Biochemist: A tryptophan sits in a loop near the C terminus of our target, a bacterial DNA base-flipping protein, and a nanobody is modelled against it and the nearby helices and loops.

The target sequence is: MDNHDSFPQRVYQIVAAIPEGYVTTYGEIAALAGSPRAARQVGGVLKRLPEGSRLPWHRVVNRQGVISLTGPDLQRQRQALLSEGVMVSGDGHIDMLRYRWRY

The starting nanobody is: EVQLVESGGGLVQPGGSLRLSCAASGRTSSIIVMAWYRQAPGKGRELVAGIIRIGITFYADSVKGRFTISRDNAKNTLYLQMNSLRPEDTAVYYCAAVVLDPDGDDPYAPNISIYWGQGTLVTVSS

Computed backbone of the complex, before any changes:
Amino acid sequence: MDNHDSFPQRVYQIVAAIPEGYVTTYGEIAALAGSPRAARQVGGVLKRLPEGSRLPWHRVVNRQGVISLTGPDLQRQRQALLSEGVMVSGDGHIDMLRYRWRY
Amino acid sequence: EVQLVESGGGLVQPGGSLRLSCAASGRTSSIIVMAWYRQAPGKGRELVAGIIRIGITFYADSVKGRFTISRDNAKNTLYLQMNSLRPEDTAVYYCAAVVLDPDGDDPYAPNISIYWGQGTLVTVSS
Repeated sequence: MDNHDSFPQRVYQIVAAIPEGYVTTYGEIAALAGSPRAARQVGGVLKRLPEGSRLPWHRVVNRQGVISLTGPDLQRQRQALLSEGVMVSGDGHIDMLRYRWRY
Repeated sequence: EVQLVESGGGLVQPGGSLRLSCAASGRTSSIIVMAWYRQAPGKGRELVAGIIRIGITFYADSVKGRFTISRDNAKNTLYLQMNSLRPEDTAVYYCAAVVLDPDGDDPYAPNISIYWGQGTLVTVSS
């Protein structure tokens, strides 16, 4: 049973590869997955992940280097990144020059 | 349920080369990322290089231009060609495999597990 990887599966593979201490953007993942204009679709794929998923979706931020969640969800993603050594401001901003995944 | 066996480590002079191998067995069809990590004495384990099943490679800045990761899919074997070796490359090198959906079979609700080899020692010294 050898299926070609679907777009969600390619997204999962790319997200799984983001190293601890780094972040990337929805748009970068879309481009790596072969659909460079599909940043919103990447967001949708990640939003469907079950609670407790160990896929490191917390390492994905928007183009401006900002956590796109709000309230308690923002703080949960922020704390996850802080625990990995990524500095995140109180309102979810990250220095992309320092922390963006380069490959 | 994935086993990884590294080989190819050894003693080499600065400026020399080594090629590491990592043979994967078991449920290898579920592997989505393979990578090399290294750990020097008294330090944490750090990423060296990786390759995603869809073909994307990535490297730590400290090894770019000197190390090359590759994969033989038919043999389920990951390679690391290490050139221009330096004393600071001395470490135990570990192969890692990231496996998708180890707790279920729902393609839209994936999870991951990471499997590690036992490591192979690389010593770069005069």

How do they meet?

Structural biologist: All structures and binding effects here are computed, and none of these binders has been made or assayed. Numbering runs sequentially along each chain, without an antibody scheme. That tryptophan, target Trp101, meets Phe58 of the binder's CDR2. CDR1 and CDR2 cover the target helix bearing Gln13 and Ala17, while CDR3 reaches target Tyr12 and the loop from Leu49 to Leu55.

Biochemist: What happens with the binder substitutions Ile52Leu and Ile112Leu together?

Structural biologist: They are predicted to weaken binding greatly. Originally, Ile52 in CDR2 rests on target Gln13 and Ala17, and Ile112 in CDR3 on target Arg54 and Leu55. The variant has no reliable pose, and I cannot apportion the blame.

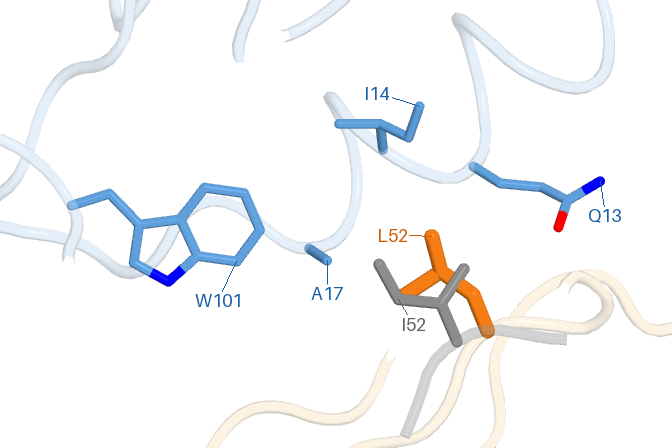
Ile52Leu is shown with target Gln13, Ile14, Ala17 and Trp101, with the old side chain gray, the new one orange and target residues blue. Dashes in these pictures mark polar contacts in a single prediction; a bond that most other predictions lack is treated as absent in the text.

Biochemist: And Ile52Leu alone?

Structural biologist: Predicted binding weakens, though less severely. Leucine keeps both helix contacts and adds target Ile14, but binder Asn111 loses its hydrogen bond to the backbone of target Arg54. Moving the side chain's branch point may alter how the nanobody sits.

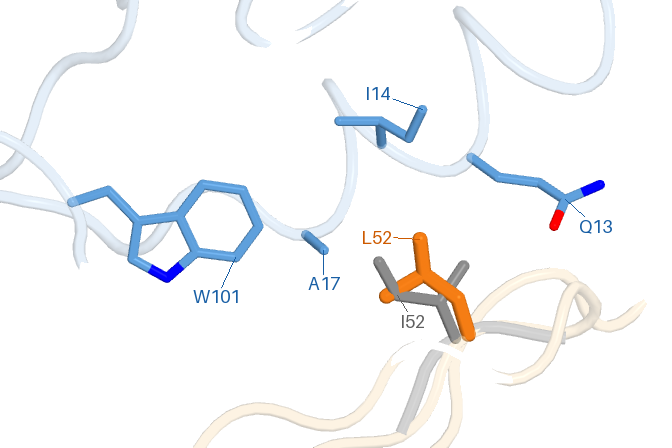
Ile52Leu is shown beside target Gln13, Ile14, Ala17 and Trp101.

Biochemist: What about Thr57Leu in CDR2?

Structural biologist: It is predicted to strengthen binding and becomes the running best. Leucine is larger and more hydrophobic than threonine, but both merely graze target Tyr103, so the contacts don't explain the gain.

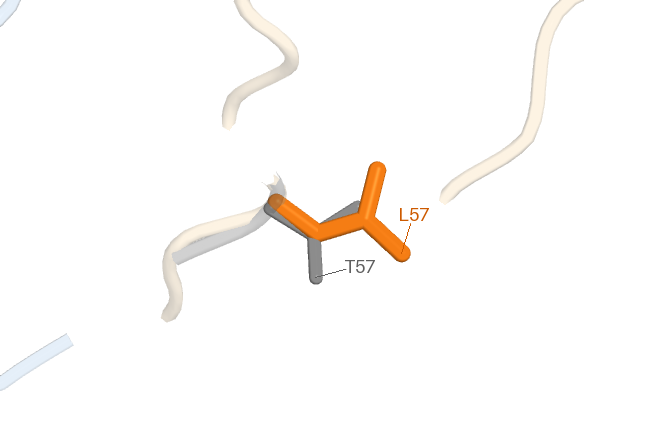
Thr57Leu is shown with no target residue near enough to draw.

Biochemist: With Leu57 in place, what does Tyr108His do in CDR3?

Structural biologist: Predicted binding is about the same, so tyrosine stays. It brushes target Pro8, Tyr12 and Arg48, while histidine brushes Tyr12, Arg48 and Leu49. Neither ring is closely engaged. Binder Val33 also loses contact with target Ala16, at no apparent cost.

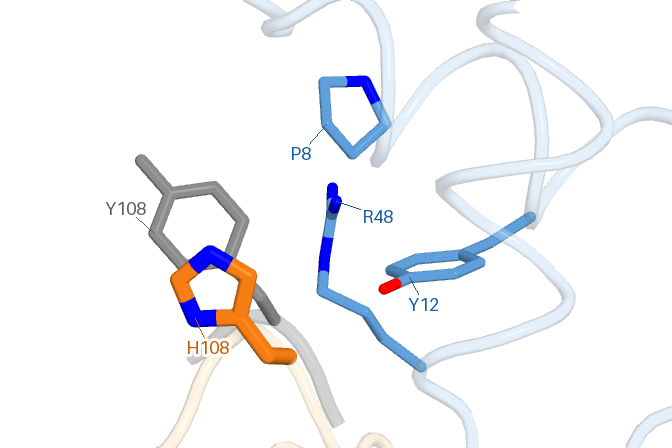
Tyr108His is shown with target Pro8, Tyr12 and Arg48.

Biochemist: How does Ile112Trp fare?

Structural biologist: It is predicted to weaken binding sharply. Tryptophan retains target Arg54 and Leu55 and reaches Leu49, but binder Pro110 loses its own contact with that Leu49, and binder Asn111 loses its hydrogen bond. The bulky ring may displace its CDR3 neighbours.

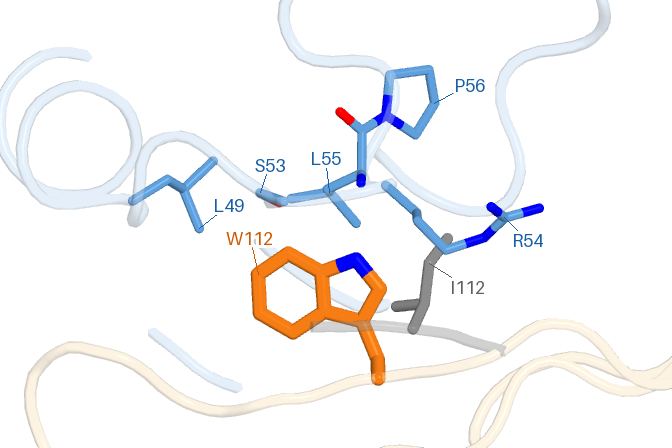
Ile112Trp is shown with target Leu49, Ser53, Arg54, Leu55 and Pro56.

Biochemist: And Ile32Thr in CDR1 with Ile54Tyr in CDR2?

Structural biologist: Binding is expected to weaken greatly. In the running best, binder Ile32 lies against target Gln13, while binder Ile54 touches target Ile14 and makes a backbone hydrogen bond with Gln13. The variant cannot be placed with confidence. Added polarity at 32 or bulk at 54 could be responsible.

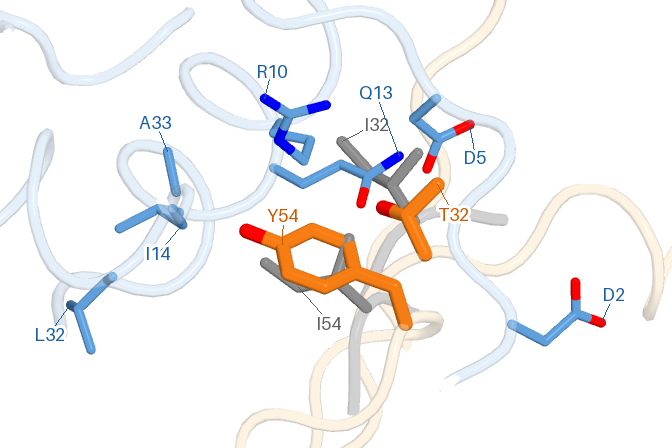
Ile54Tyr and Ile32Thr are shown with target residues including Arg10, Gln13 and Ile14.

Biochemist: What does Ile56Phe do in CDR2?

Structural biologist: It leaves predicted binding essentially unchanged and is not kept. Isoleucine contacts target Leu32, and phenylalanine adds target Trp101 and Tyr103. However, binder Phe58 loses that Tyr103, and the hydrogen bond from binder Asn111 disappears, so gains and losses may cancel.

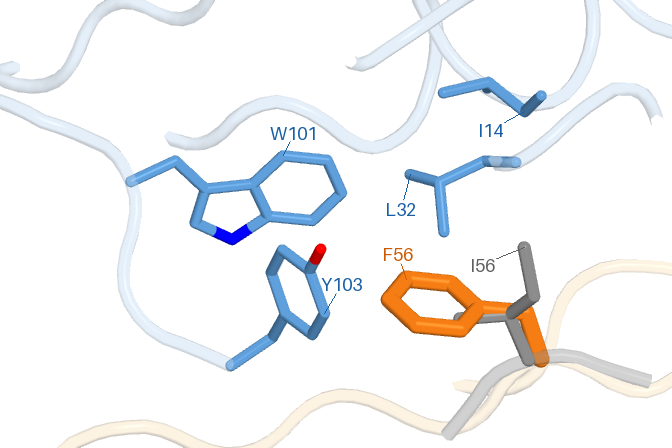
Ile56Phe is shown with target Ile14, Leu32, Trp101 and Tyr103.

Biochemist: What about Arg53Asn in CDR2 with Leu100Ile in CDR3?

Structural biologist: The pair is predicted to weaken binding greatly. Binder Arg53 forms a salt bridge with target Asp5, whereas neutral asparagine only skims target Gln13. Binder Leu100 lightly touches target Tyr12, whereas isoleucine finds no lasting contact. Binder Val33 also leaves target Ala16, and binder Asn111 loses its hydrogen bond. Either substitution could contribute.

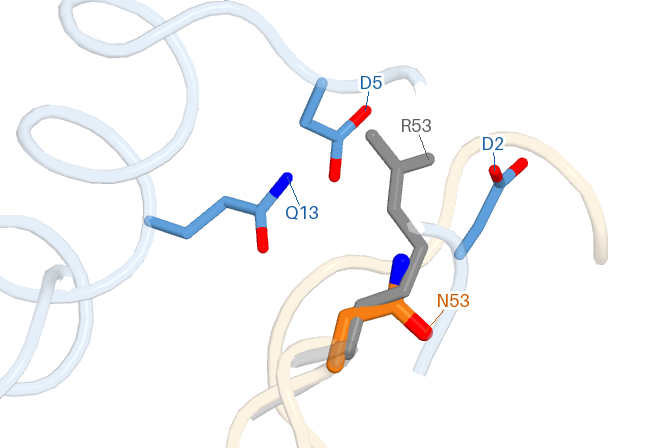
Arg53Asn is shown with target Asp2, Asp5 and Gln13.

Biochemist: How does Ile52Leu behave now that Leu57 is present?

Structural biologist: Again it is predicted to weaken binding. Leucine keeps target Gln13 but trades Ala17 for Ile14, and binder Val33 loses target Ala16 and Ala17. Binder Arg53 gains a backbone hydrogen bond with target Gln13, and binder Tyr108 settles against target Arg48, but these apparently don't compensate.

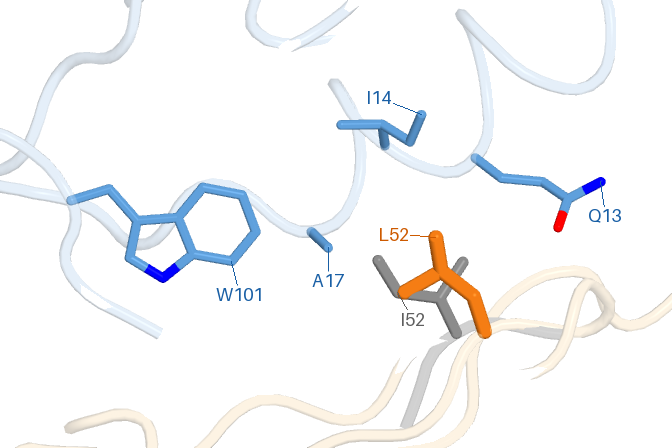
Ile52Leu is shown among target Gln13, Ile14, Ala17 and Trp101.

Biochemist: And Leu100Val?

Structural biologist: Predicted binding weakens drastically. Leucine only brushes target Tyr12, yet with valine no dependable pose emerges. So light a contact hardly explains this. Valine and isoleucine both branch next to the backbone, which might disturb the shape of CDR3 here.

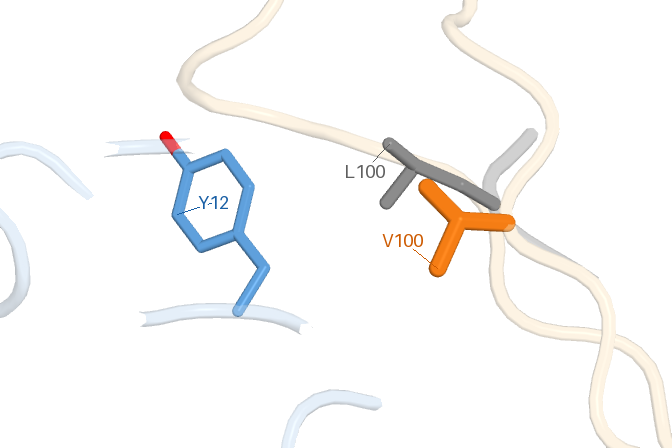
Leu100Val is shown beside target Tyr12.

Biochemist: What happens with Ile52Tyr and Pro110Phe?

Structural biologist: Together they are predicted to weaken binding severely. Binder Ile52 normally meets target Gln13 and Ala17, and Pro110 in CDR3 meets target Tyr12 and Leu49, but the variant's placement is uncertain. Aromatic rings may crowd these sites, or losing proline may loosen the loop.

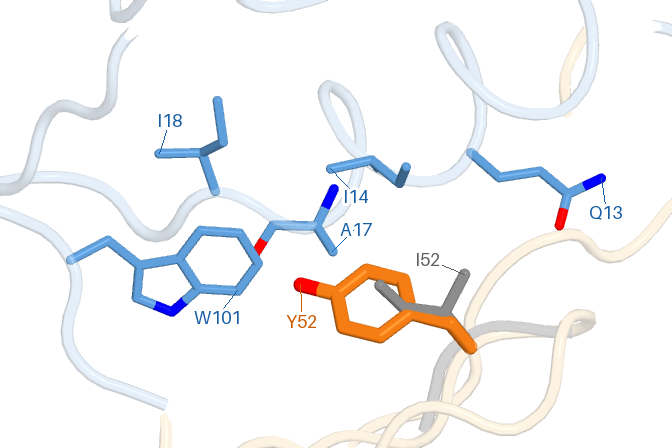
Ile52Tyr, laid onto the earlier design's pose, is shown with target Gln13, Ile14, Ala17, Ile18 and Trp101.

Biochemist: And Ile32Leu with Pro107Tyr?

Structural biologist: This variant is expected to weaken binding. Binder residue 32 still rests on target Gln13, while in CDR3 the faint contact of Pro107 with target Tyr12 gives way to a tyrosine with no stable partner. Loop shape may matter, but the substitutions' effects cannot be separated.

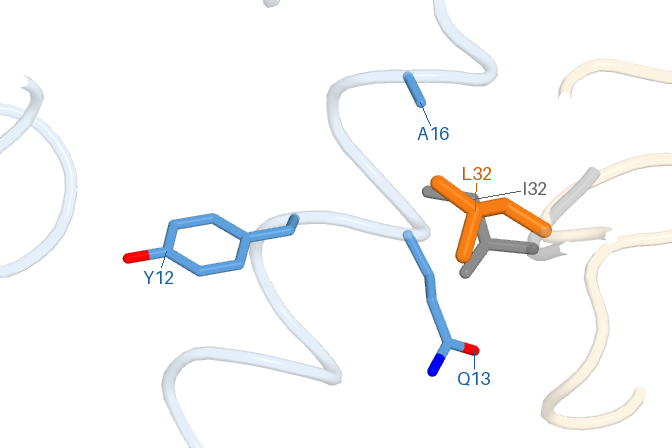
Ile32Leu is shown with target Tyr12, Gln13 and Ala16.

Biochemist: What about Ile52Glu with Asn111Asp?

Structural biologist: A large weakening of binding is predicted, and there is no trustworthy pose. Binder Ile52 ordinarily covers target Gln13 and Ala17, while binder Asn111 lies against target Ser53 and bonds to the Arg54 backbone. Burying glutamate's charge could be costly, and aspartate lacks asparagine's side-chain hydrogen bond donor. Either might matter.

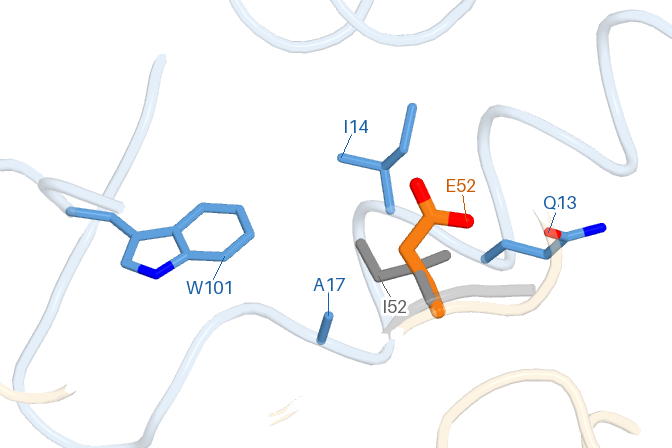
Ile52Glu, laid onto the earlier design's pose, is shown with target Gln13, Ile14, Ala17 and Trp101.

Biochemist: How does Tyr108Trp compare?

Structural biologist: Predicted binding holds about level, so the running best stands. In place of tyrosine's glancing contacts, tryptophan leans on target Pro8 and makes a backbone hydrogen bond with target Tyr12. Closer contact brings no evident benefit here.

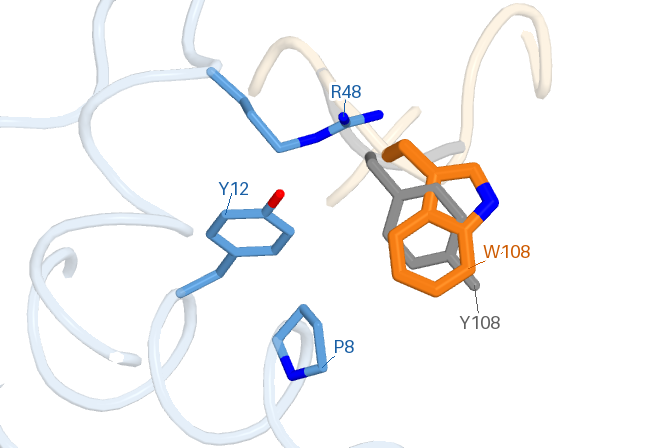
Tyr108Trp is shown with target Pro8, Tyr12 and Arg48.

Biochemist: And Val98Ile with Tyr108His, both in CDR3?

Structural biologist: They are predicted to strengthen binding, and both enter the running best. Valine scarcely reaches target Ala16, whereas the longer isoleucine sits against it, although binder Val33 loses that contact. Histidine now rests on target Arg48. Since Tyr108His alone makes little difference, the extra hydrophobic reach at 98 is the likelier cause, but the two may cooperate.

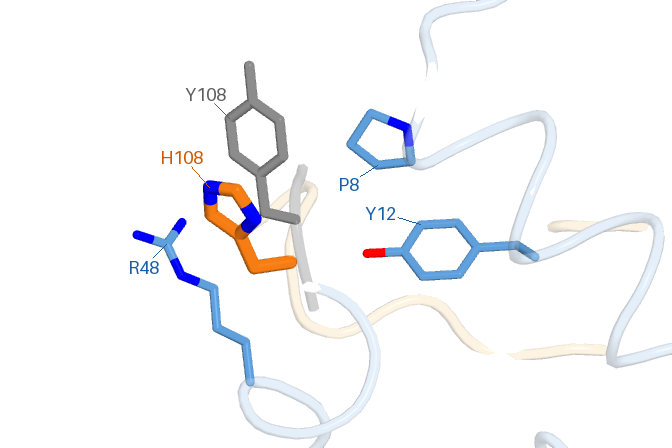
Tyr108His is shown beside target Pro8, Tyr12 and Arg48.

Biochemist: What does Arg53Asn do by itself in that design?

Structural biologist: It is predicted to weaken binding, so arginine stays. The salt bridge to target Asp5 gives way to a marginal contact with target Gln13, suggesting that the charge pair contributes.

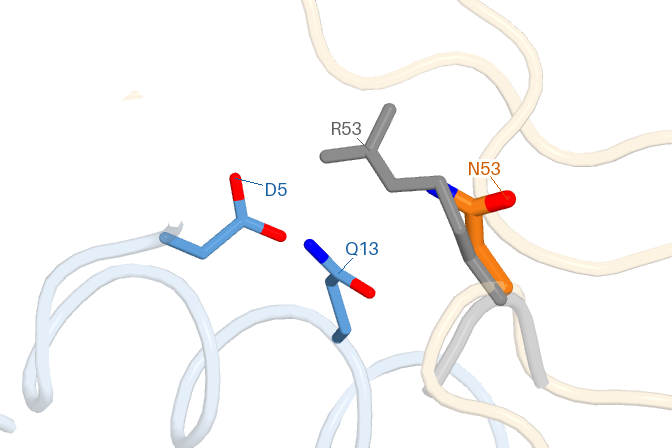
Arg53Asn is shown with target Asp5 and Gln13.

Biochemist: And Asp101Tyr in CDR3?

Structural biologist: Predicted binding strengthens, making this the running best. Neither side chain has a persistent target contact, so the interface offers no explanation. Removing the charge might influence the loop, but that is conjecture.

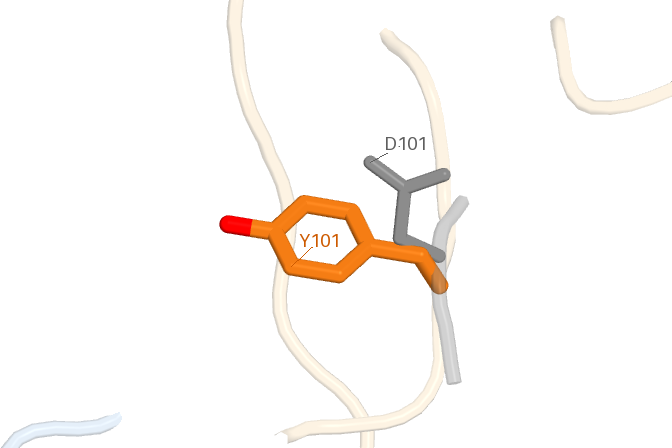
Asp101Tyr is shown with no target residue near enough to draw.

Biochemist: Which design ranks highest overall?

Structural biologist: The one carrying Thr57Leu, Val98Ile, Asp101Tyr and Tyr108His. It is predicted to bind far more strongly than the start, with a confidently modelled interface.

Its sequence is: EVQLVESGGGLVQPGGSLRLSCAASGRTSSIIVMAWYRQAPGKGRELVAGIIRIGILFYADSVKGRFTISRDNAKNTLYLQMNSLRPEDTAVYYCAAIVLYPDGDDPHAPNISIYWGQGTLVTVSS

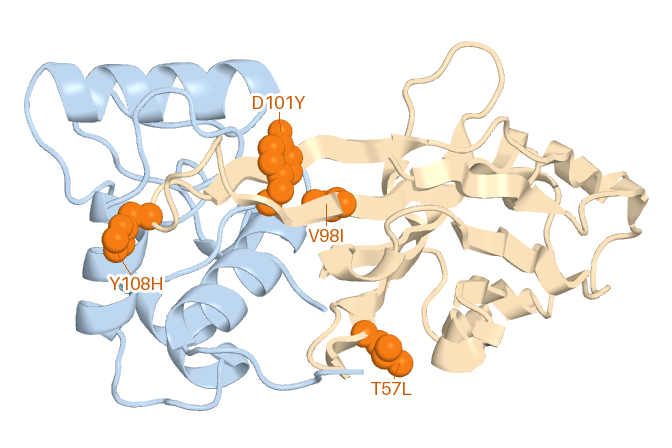
The whole final complex is shown with the target pale blue, the binder pale orange and side chains that differ from the start as orange spheres.

Biochemist: So what does this target want from a binder?

Structural biologist: The predictions favor hydrophobic side chains along the target helix from Gln13 to Ala17, supplied by binder Ile32, Val33, Ile52, Ile54 and Ile98. Shape matters, since even leucine ranks below isoleucine at 52. Beside them, the binder's aromatic Phe58 meets target Trp101 and Tyr103, and a positive Arg53 pairs with target Asp5. In the final framework, Leu47 touches target Pro19 and Asp61 pairs with target Arg102, though no variant probes these or binder positions 33 and 58.

In CDR3, the predictions favor leucine at 100 against target Tyr12 and a compact isoleucine at 112 against the target loop. They also favor keeping binder Pro110 and Asn111, although that evidence comes from paired substitutions. Binder Leu57 and Tyr101 help for reasons the contacts don't reveal, while position 56 tolerates phenylalanine and 108 accepts several aromatic rings. The changes to avoid are leucine at 52, valine at 100, tryptophan at 112, losing the charge at 53 and, less certainly, bulk or charge at 52. An added contact is worth judging alongside whatever the neighbouring residues give up.